Biochemist: What is the target?

Structural biologist: The bacterial damage-inducible protein DinB. Its site combines helices, strands and loops, with many aromatic and aliphatic side chains.

Biochemist: The target sequence is MDTLSQFKDELEAEYQTTRKFFEAYPEGKNDFAPHEKSMKMMPLATHISEIFGWPDVMLKTSDLDFAKGDFQPKHLSTKEDLLQTLDENFKSAEKALDNAKEEDLNETWALKNNGQEIAKWTKYGSIRHSLNQITHHRAQLGVYYRLNDIPLPGSYGPSADHQSF

Our starting 82-residue minibinder is SSAEASLYYDMLQWRVDQLYYAVAAAGDGDAGRLSPEERQALYDMVARFAKAEGLEELLDENWEEMSDLEFLEHQRKILNSR

The two are predicted to dock like this:
């Protein structure tokens, strides 16, 4: 069993679960946050949808250089846009994982500013980080759903709202 | 792309956290010190983030007068305020 096939299987499972969360997204709650220092719900969901596109970026590039892009975040406002962004990003990441080779994962990926390296990771480590960030933020979104009385999909097993096999 | 933007700022946040803890652990030592060029680059990147997220009020024009630890803590707070 190779690492790329494990990443692909994990990303697909996270995508299926995340899609169920977004299908349940509560229209009209975009500005909800549990605390003034917390992300609002739509920015949080938008961020989760974008993370699914990170493996594609990491596999197709060796760095991101601050001087070579405008780095404009996306500001979504509808459930429909969340689902579309999630689907597009997952599709690009799945294709990138299909085209990669195991030795690519040992390559360096870096943040740069005007050609100067700020930080670096292995592509393995950066993709592992992407997967961790999905589950971290989706758990956060689940708390937001509970606070708004939205039934939760199961993430790694049944939830109180969804216990059948 | 917006995936590139979100990735850059997330990894920047991770790097700033690493630097913060390194400076905090070093105390008065030279380990973990930031050069003026590093501080300027971090400020510029976090300022672009703050503008894109509507957080400009968190920027401090007096950042050059901050210690390395104060500076990093301030950048951490801005990046974590999204």
């Amino acid at each position: 069993m190779d690492t790329l096939s494990q990443f692909k299987d994990e990303l697909e499972a996270e995508y299926q679960t995340t899609r169920k969360f977004f299908e349940a997204y509560p229209e009209g709650k975009n500005d909800f946050a549990p605390h003034e220092k917390s992300m609002k719900m739509m920015p949080l969901a938008t961020h989760i949808s974008e993370i699914f596109g990170w493996p594609d970026v990491m596999l197709k590039t060796s760095d991101l250089d601050f001087a070579k892009g405008d780095f404009q975040p996306k500001h979504l406002s509808t459930k429909e846009d969340l689902l579309q962004t999630l689907d597009e990003n997952f599709k690009s990441a799945e294709k990138a994982l299909d085209n990669a080779k195991e030795e690519d994962l040992n390559e360096t990926w870096a943040l740069k500013n005007n050609g100067q390296e700020i930080a670096k990771w292995t592509k393995y480590g950066s993709i592992r980080h992407s997967l961790n960030q999905i589950t971290h933020h989706r758990a956060q979104l689940g708390v937001y759903y509970r606070l708004n009385d939205i039934p939760l999909p199961g993430s790694y097993g049944p939830s109180a709202d969804h216990q059948s096999f | 792309s917006s995936a590139e933007a979100s990735l850059y700022y997330d990894m920047l946040q991770w790097r700033v956290d690493q630097l913060y803890y390194a400076v905090a652990a070093a105390g008065d030592g030279d380990a973990g010190r930031l050069s003026p060029e590093e501080r300027q680059a971090l400020y510029d990147m976090v300022a672009r983030f703050a503008k894109a997220e509507g957080l400009e009020e968190l920027l401090d024009e007096n950042w050059e007068e901050m210690s390395d630890l104060e500076f990093l803590e301030h950048q951490r707070k801005i990046l974590n305020s999204r």

Structural biologist: All structures and binding outcomes here are computed estimates, with nothing measured. Substitutions are always in the binder, and the partners they touch belong to the target.

Biochemist: First, L7I/D44P. Leu7, in helix 1, sits against Trp54, Val57, Met58, Leu64 and Trp109, while Asp44, in helix 2, grazes Phe66.

Structural biologist: Predicted affinity falls. Ile7 misses Met58, and Pro44 has no stable partner. Branching near the backbone may fit poorly, or proline may disrupt helix 2; this mutant cannot separate the two.

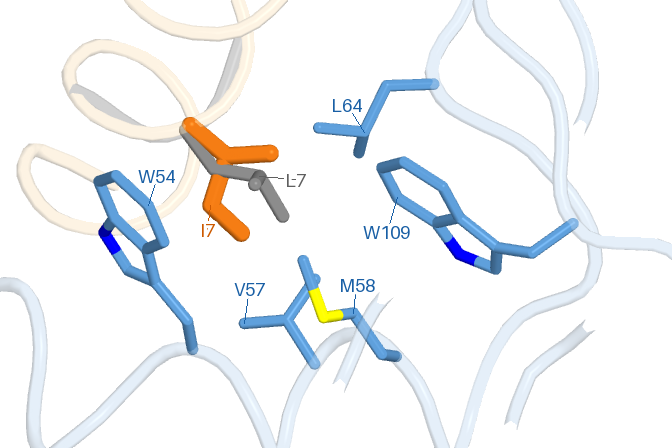
L7I among Trp54, Val57, Met58, Leu64 and Trp109, with the old side chain gray, the new one orange and target residues blue. Dashes in these pictures mark polar contacts in a single prediction; a bond that most other predictions lack is treated as absent in the text.

Biochemist: And Y9H? Tyr9 rests on the loop residue Phe71.

Structural biologist: It is predicted to be deleterious. His9 makes no lasting contact, and binder Tyr8 lets go of Phe71 too. The smaller, more polar ring probably covers that phenylalanine less well.

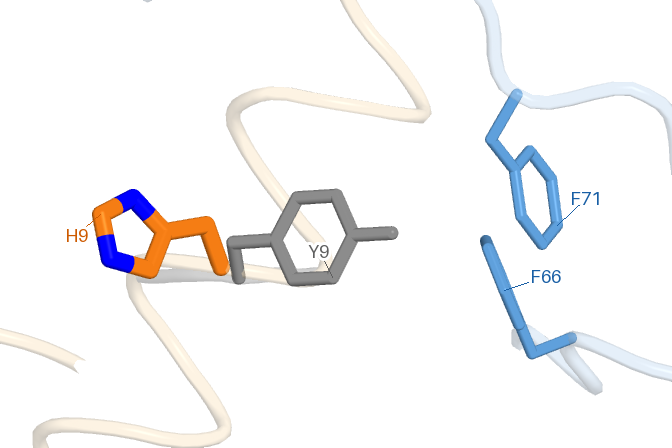
Y9H with target Phe66 and Phe71.

Biochemist: What about A3V? Ala3 lies against Gly53 and makes a backbone hydrogen bond to Trp54.

Structural biologist: That mutant is more likely to bind, by the model, and becomes the parent sequence. Val3 lacks the hydrogen bond but contacts both Gly53 and Trp54. Glycine presumably leaves room on the target helix for a larger hydrophobic group.

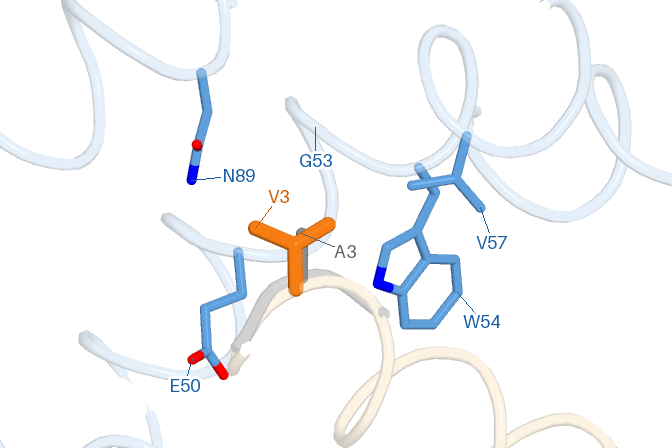
A3V with target Gly53, Trp54 and Val57.

Biochemist: Next is Y8A/R15A/E53Y. Tyr8 touches Leu64, Phe66, Phe71 and Leu111 and hydrogen-bonds to the Lys112 backbone. Arg15 meets Ile118 and Ala119, bonding to the former's backbone. Glu53, in helix 2, lies on Pro73.

Structural biologist: Predicted affinity rises, and all three substitutions are carried forward. Ala8 keeps Phe66 and Phe71, Ala15 meets Trp121, and Tyr53 stays on Pro73. Binder Tyr9 gains a hydrogen bond to the Phe71 backbone. Smaller side chains may let helix 1 settle, and aromatic rings suit proline, but no substitution can claim the credit alone.

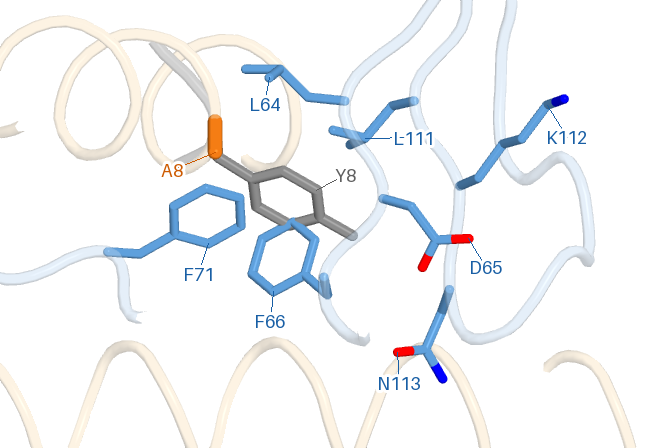
Y8A with target Leu64, Phe66, Phe71, Leu111 and Lys112.

Biochemist: Does K77E matter? Lys77, in helix 3, has no regular partner.

Structural biologist: It is predicted to be neutral, so the parent sequence stands. Glu77 also stays clear of the target, which likely explains why reversing the charge is tolerated.

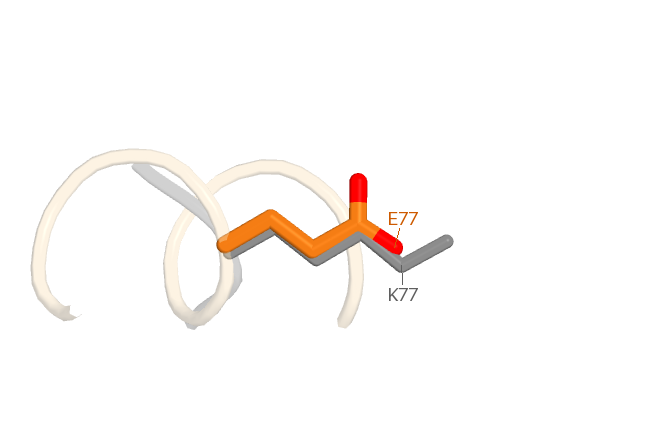
K77E, with no target residue near enough to draw.

Biochemist: Then A41L/R48T, both in helix 2. Ala41 touches Asn113; Arg48 leans on Phe66 and hydrogen-bonds to the Phe66 and Gly69 backbones.

Structural biologist: Predicted affinity holds level, and neither is kept. Leu41 adds Gln116, Ile118 and a backbone hydrogen bond to Asn113, while Thr48 keeps Phe66 without the hydrogen bonds. Gains and losses may cancel, or both may be minor.

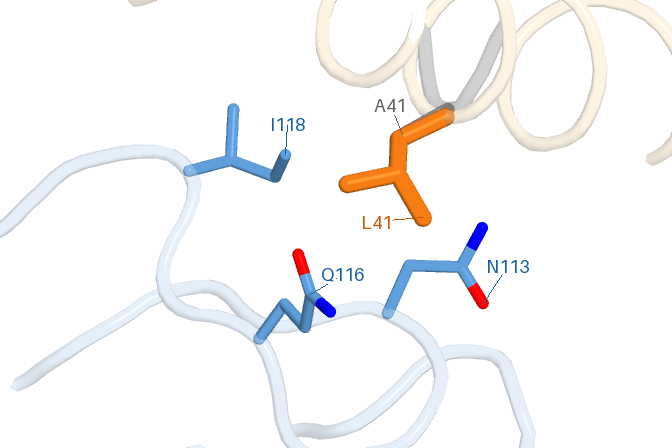
A41L with target Asn113, Gln116 and Ile118.

Biochemist: How does A8R/W14Q/Y53E fare? Ala8 touches Phe66 and Phe71, Trp14 covers Trp121 and His129, and Tyr53 rests on Pro73.

Structural biologist: It is less likely to bind, by the model. Arg8 adds Leu64, Gly69 and a hydrogen bond to the Asp70 backbone, but Gln14 loses Trp121 and Glu53 leaves Pro73. Removing aromatic rings could be responsible, as could placing a charge among hydrophobic residues.

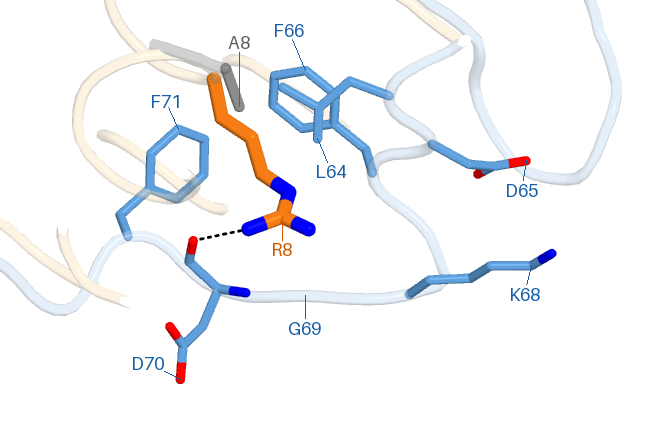
A8R with target Leu64, Phe66, Gly69, Asp70 and Phe71.

Biochemist: And S2E/E37I/Y53L? Ser2 hydrogen-bonds to Glu50 and touches Lys74, Glu37 brushes Gln116, and Tyr53 has Pro73.

Structural biologist: The combination is predicted to be deleterious. Ile37 settles against Gln116, but Leu53 misses Pro73, and Glu2 retains only Lys74. Glutamate cannot normally donate serine's hydrogen bond and may repel Glu50, though the lost ring could matter too.

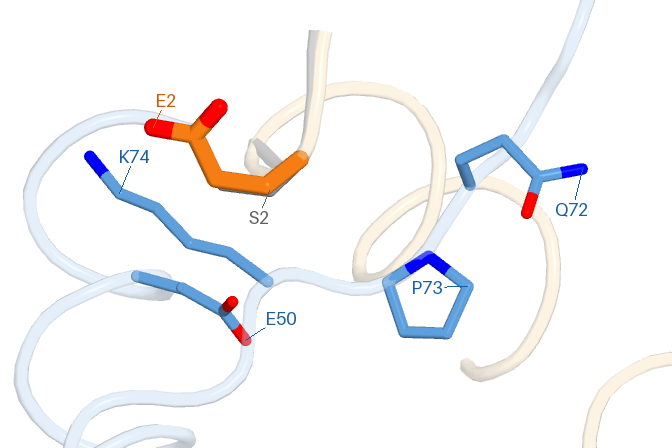
S2E with target Glu50 and Lys74.

Biochemist: What of A15E/M45F? Ala15 touches Trp121, and Met45, in helix 2, contacts Phe66, Asn113 and Ile118.

Structural biologist: Predicted affinity drops. Glu15 trades Trp121 for Ala119, and Phe45 exchanges Asn113 for Leu111 and Lys112. Binder Leu12 loses Phe66 and Leu111, so the rigid ring may crowd it out; the new charge may also be unwelcome.

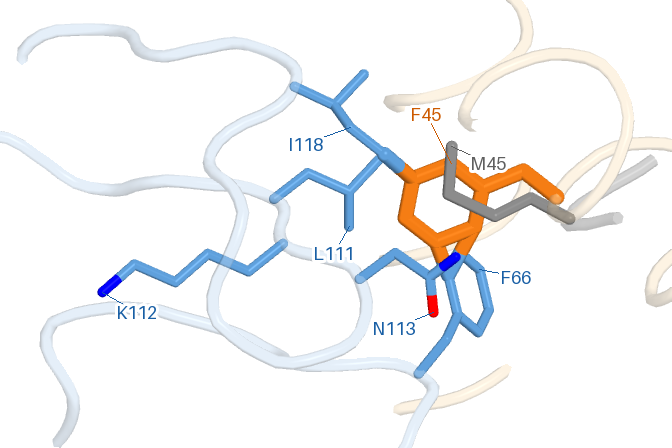
M45F with target Phe66, Leu111, Lys112, Asn113 and Ile118.

Biochemist: Now L7N/M11L. Leu7 occupies its hydrophobic patch around Trp54, and Met11 reaches Trp109, Trp121 and Ser126.

Structural biologist: By the model, this mutant is less likely to bind. Asn7 touches only Ile51 and Trp54, while Leu11 keeps its tryptophans and swaps Ser126 for Trp54 and Met58. Binder Ser2 loses Glu50 and Lys74, suggesting that helix 1 shifts. A polar amide plausibly suits the patch poorly, though Leu11 may contribute.

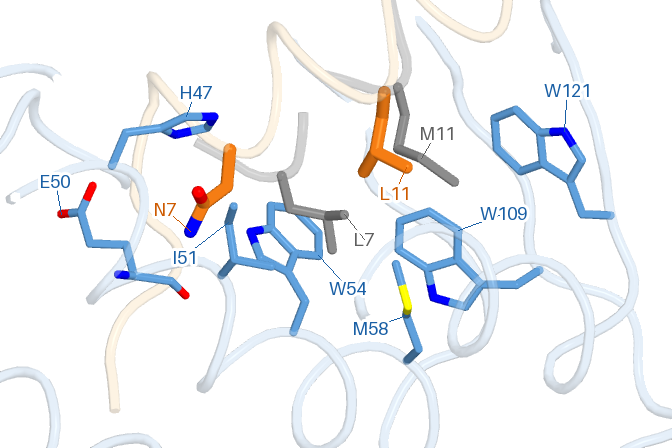
L7N/M11L with target Ile51, Trp54, Met58, Trp109 and Trp121.

Biochemist: And A15V/E37I, where Ala15 meets Trp121 and Glu37 skims Gln116?

Structural biologist: Predicted affinity is essentially unchanged, so the parent sequence stays. Val15 keeps Trp121, and Ile37 hardly reaches Gln116. Position 15 apparently accepts either small hydrophobic residue.

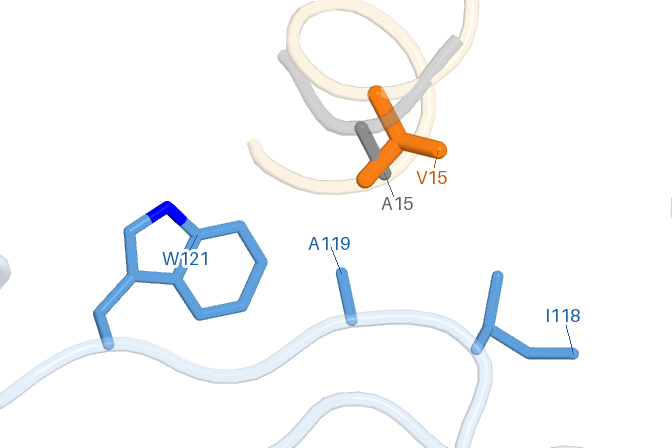
A15V with target Ile118, Ala119 and Trp121.

Biochemist: What happens with E4Y/E38T? Glu4 lies along Val57, Leu64 and Phe71, and Glu38, in helix 2, just reaches Gln116.

Structural biologist: The pair is predicted to be beneficial and enters the parent sequence. Tyr4 contacts Val57 and Phe71, and Thr38 hydrogen-bonds to Gln116. That bond could help, as could an aromatic ring on hydrophobic surface.

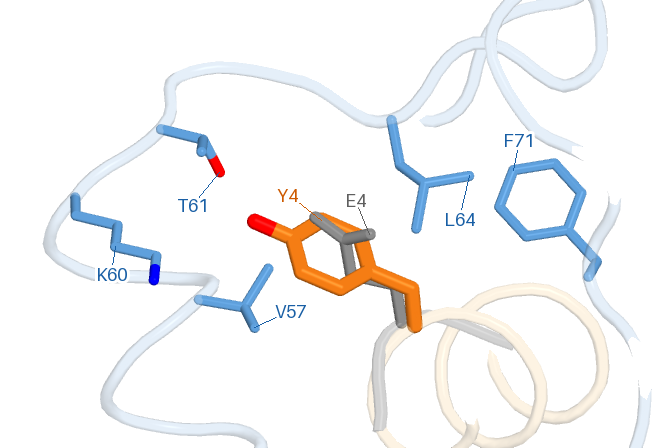
E4Y with target Val57, Leu64 and Phe71.

Biochemist: What does the reversion Y4E do, given Tyr4's contacts with Val57 and Phe71?

Structural biologist: It is predicted to be neutral, and Tyr4 stays. Glu4 keeps both partners and regains Leu64. The ring therefore seems dispensable, hinting that Thr38 supplies more of the pair's benefit.

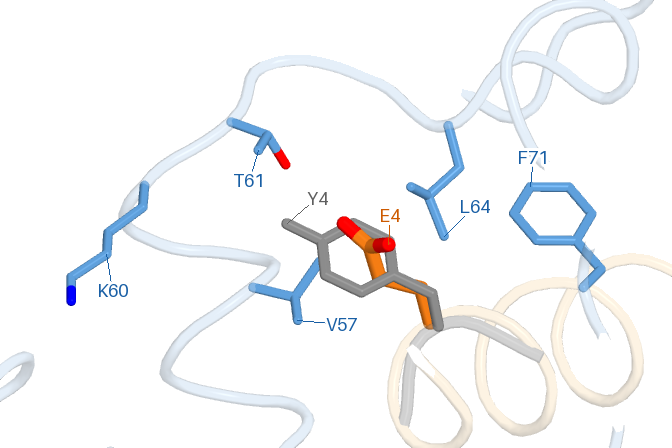
Y4E with target Val57, Leu64 and Phe71.

Biochemist: And R48Q/E64K? Arg48 holds the loop at Phe66 and Gly69, while the binder's Glu64, in a loop, has no consistent partner.

Structural biologist: The mutant is about as likely to bind, by the model, and is not adopted. Gln48 keeps only the hydrogen bond to the Gly69 backbone, and Lys64 stays off the interface. As with Thr48, arginine appears replaceable.

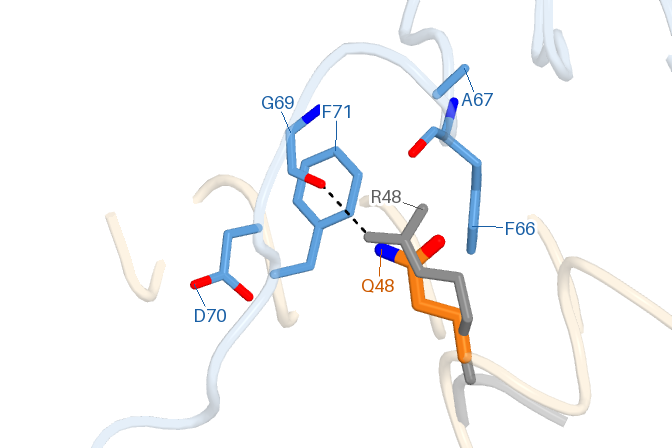
R48Q with target Phe66 and Gly69.

Biochemist: How about E37D? Glu37 only grazes Gln116.

Structural biologist: Predicted affinity stays about level, leaving the parent sequence in place. Asp37 grazes Gln116 too, so this position is probably peripheral.

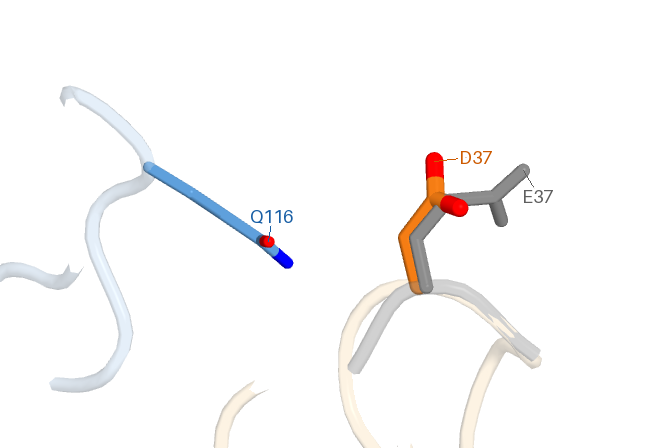
E37D with target Gln116.

Biochemist: Which design is best overall?

Structural biologist: The one carrying A3V/E4Y/Y8A/R15A/E38T/E53Y: SSVYASLAYDMLQWAVDQLYYAVAAAGDGDAGRLSPETRQALYDMVARFAKAYGLEELLDENWEEMSDLEFLEHQRKILNSR

It is predicted to bind far better than the start, with a confidently modelled interface.

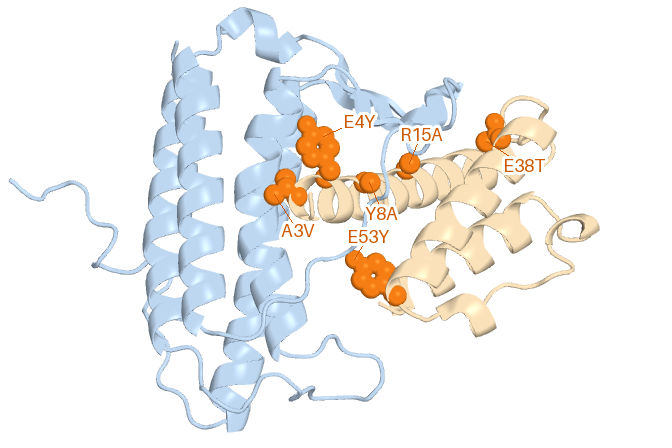
The final complex, with the target pale blue, the binder pale orange and the side chains that differ from the start as orange spheres.

Biochemist: So what does this target want?

Structural biologist: The predictions favor a largely hydrophobic face on helix 1: Val3 over Gly53 and Trp54, Leu7 between Trp54, Val57 and Trp109, Tyr9 on Phe71, and Met11 and Trp14 against Trp121. They also favor small residues at binder positions 8 and 15, and hydrogen bonds from Ser2 to Glu50 and Thr38 to Gln116. Helix 2 adds flexible Met45 by Phe66 and aromatic Tyr53 on Pro73. Binder positions 4, 37, 48, 64 and 77 look tolerant.

They disfavor histidine at 9 and, less certainly because those substitutions come in groups, charges at 2, 8 or 15, isoleucine or asparagine at 7, proline at 44, phenylalanine at 45, and losing the rings at 14 or 53.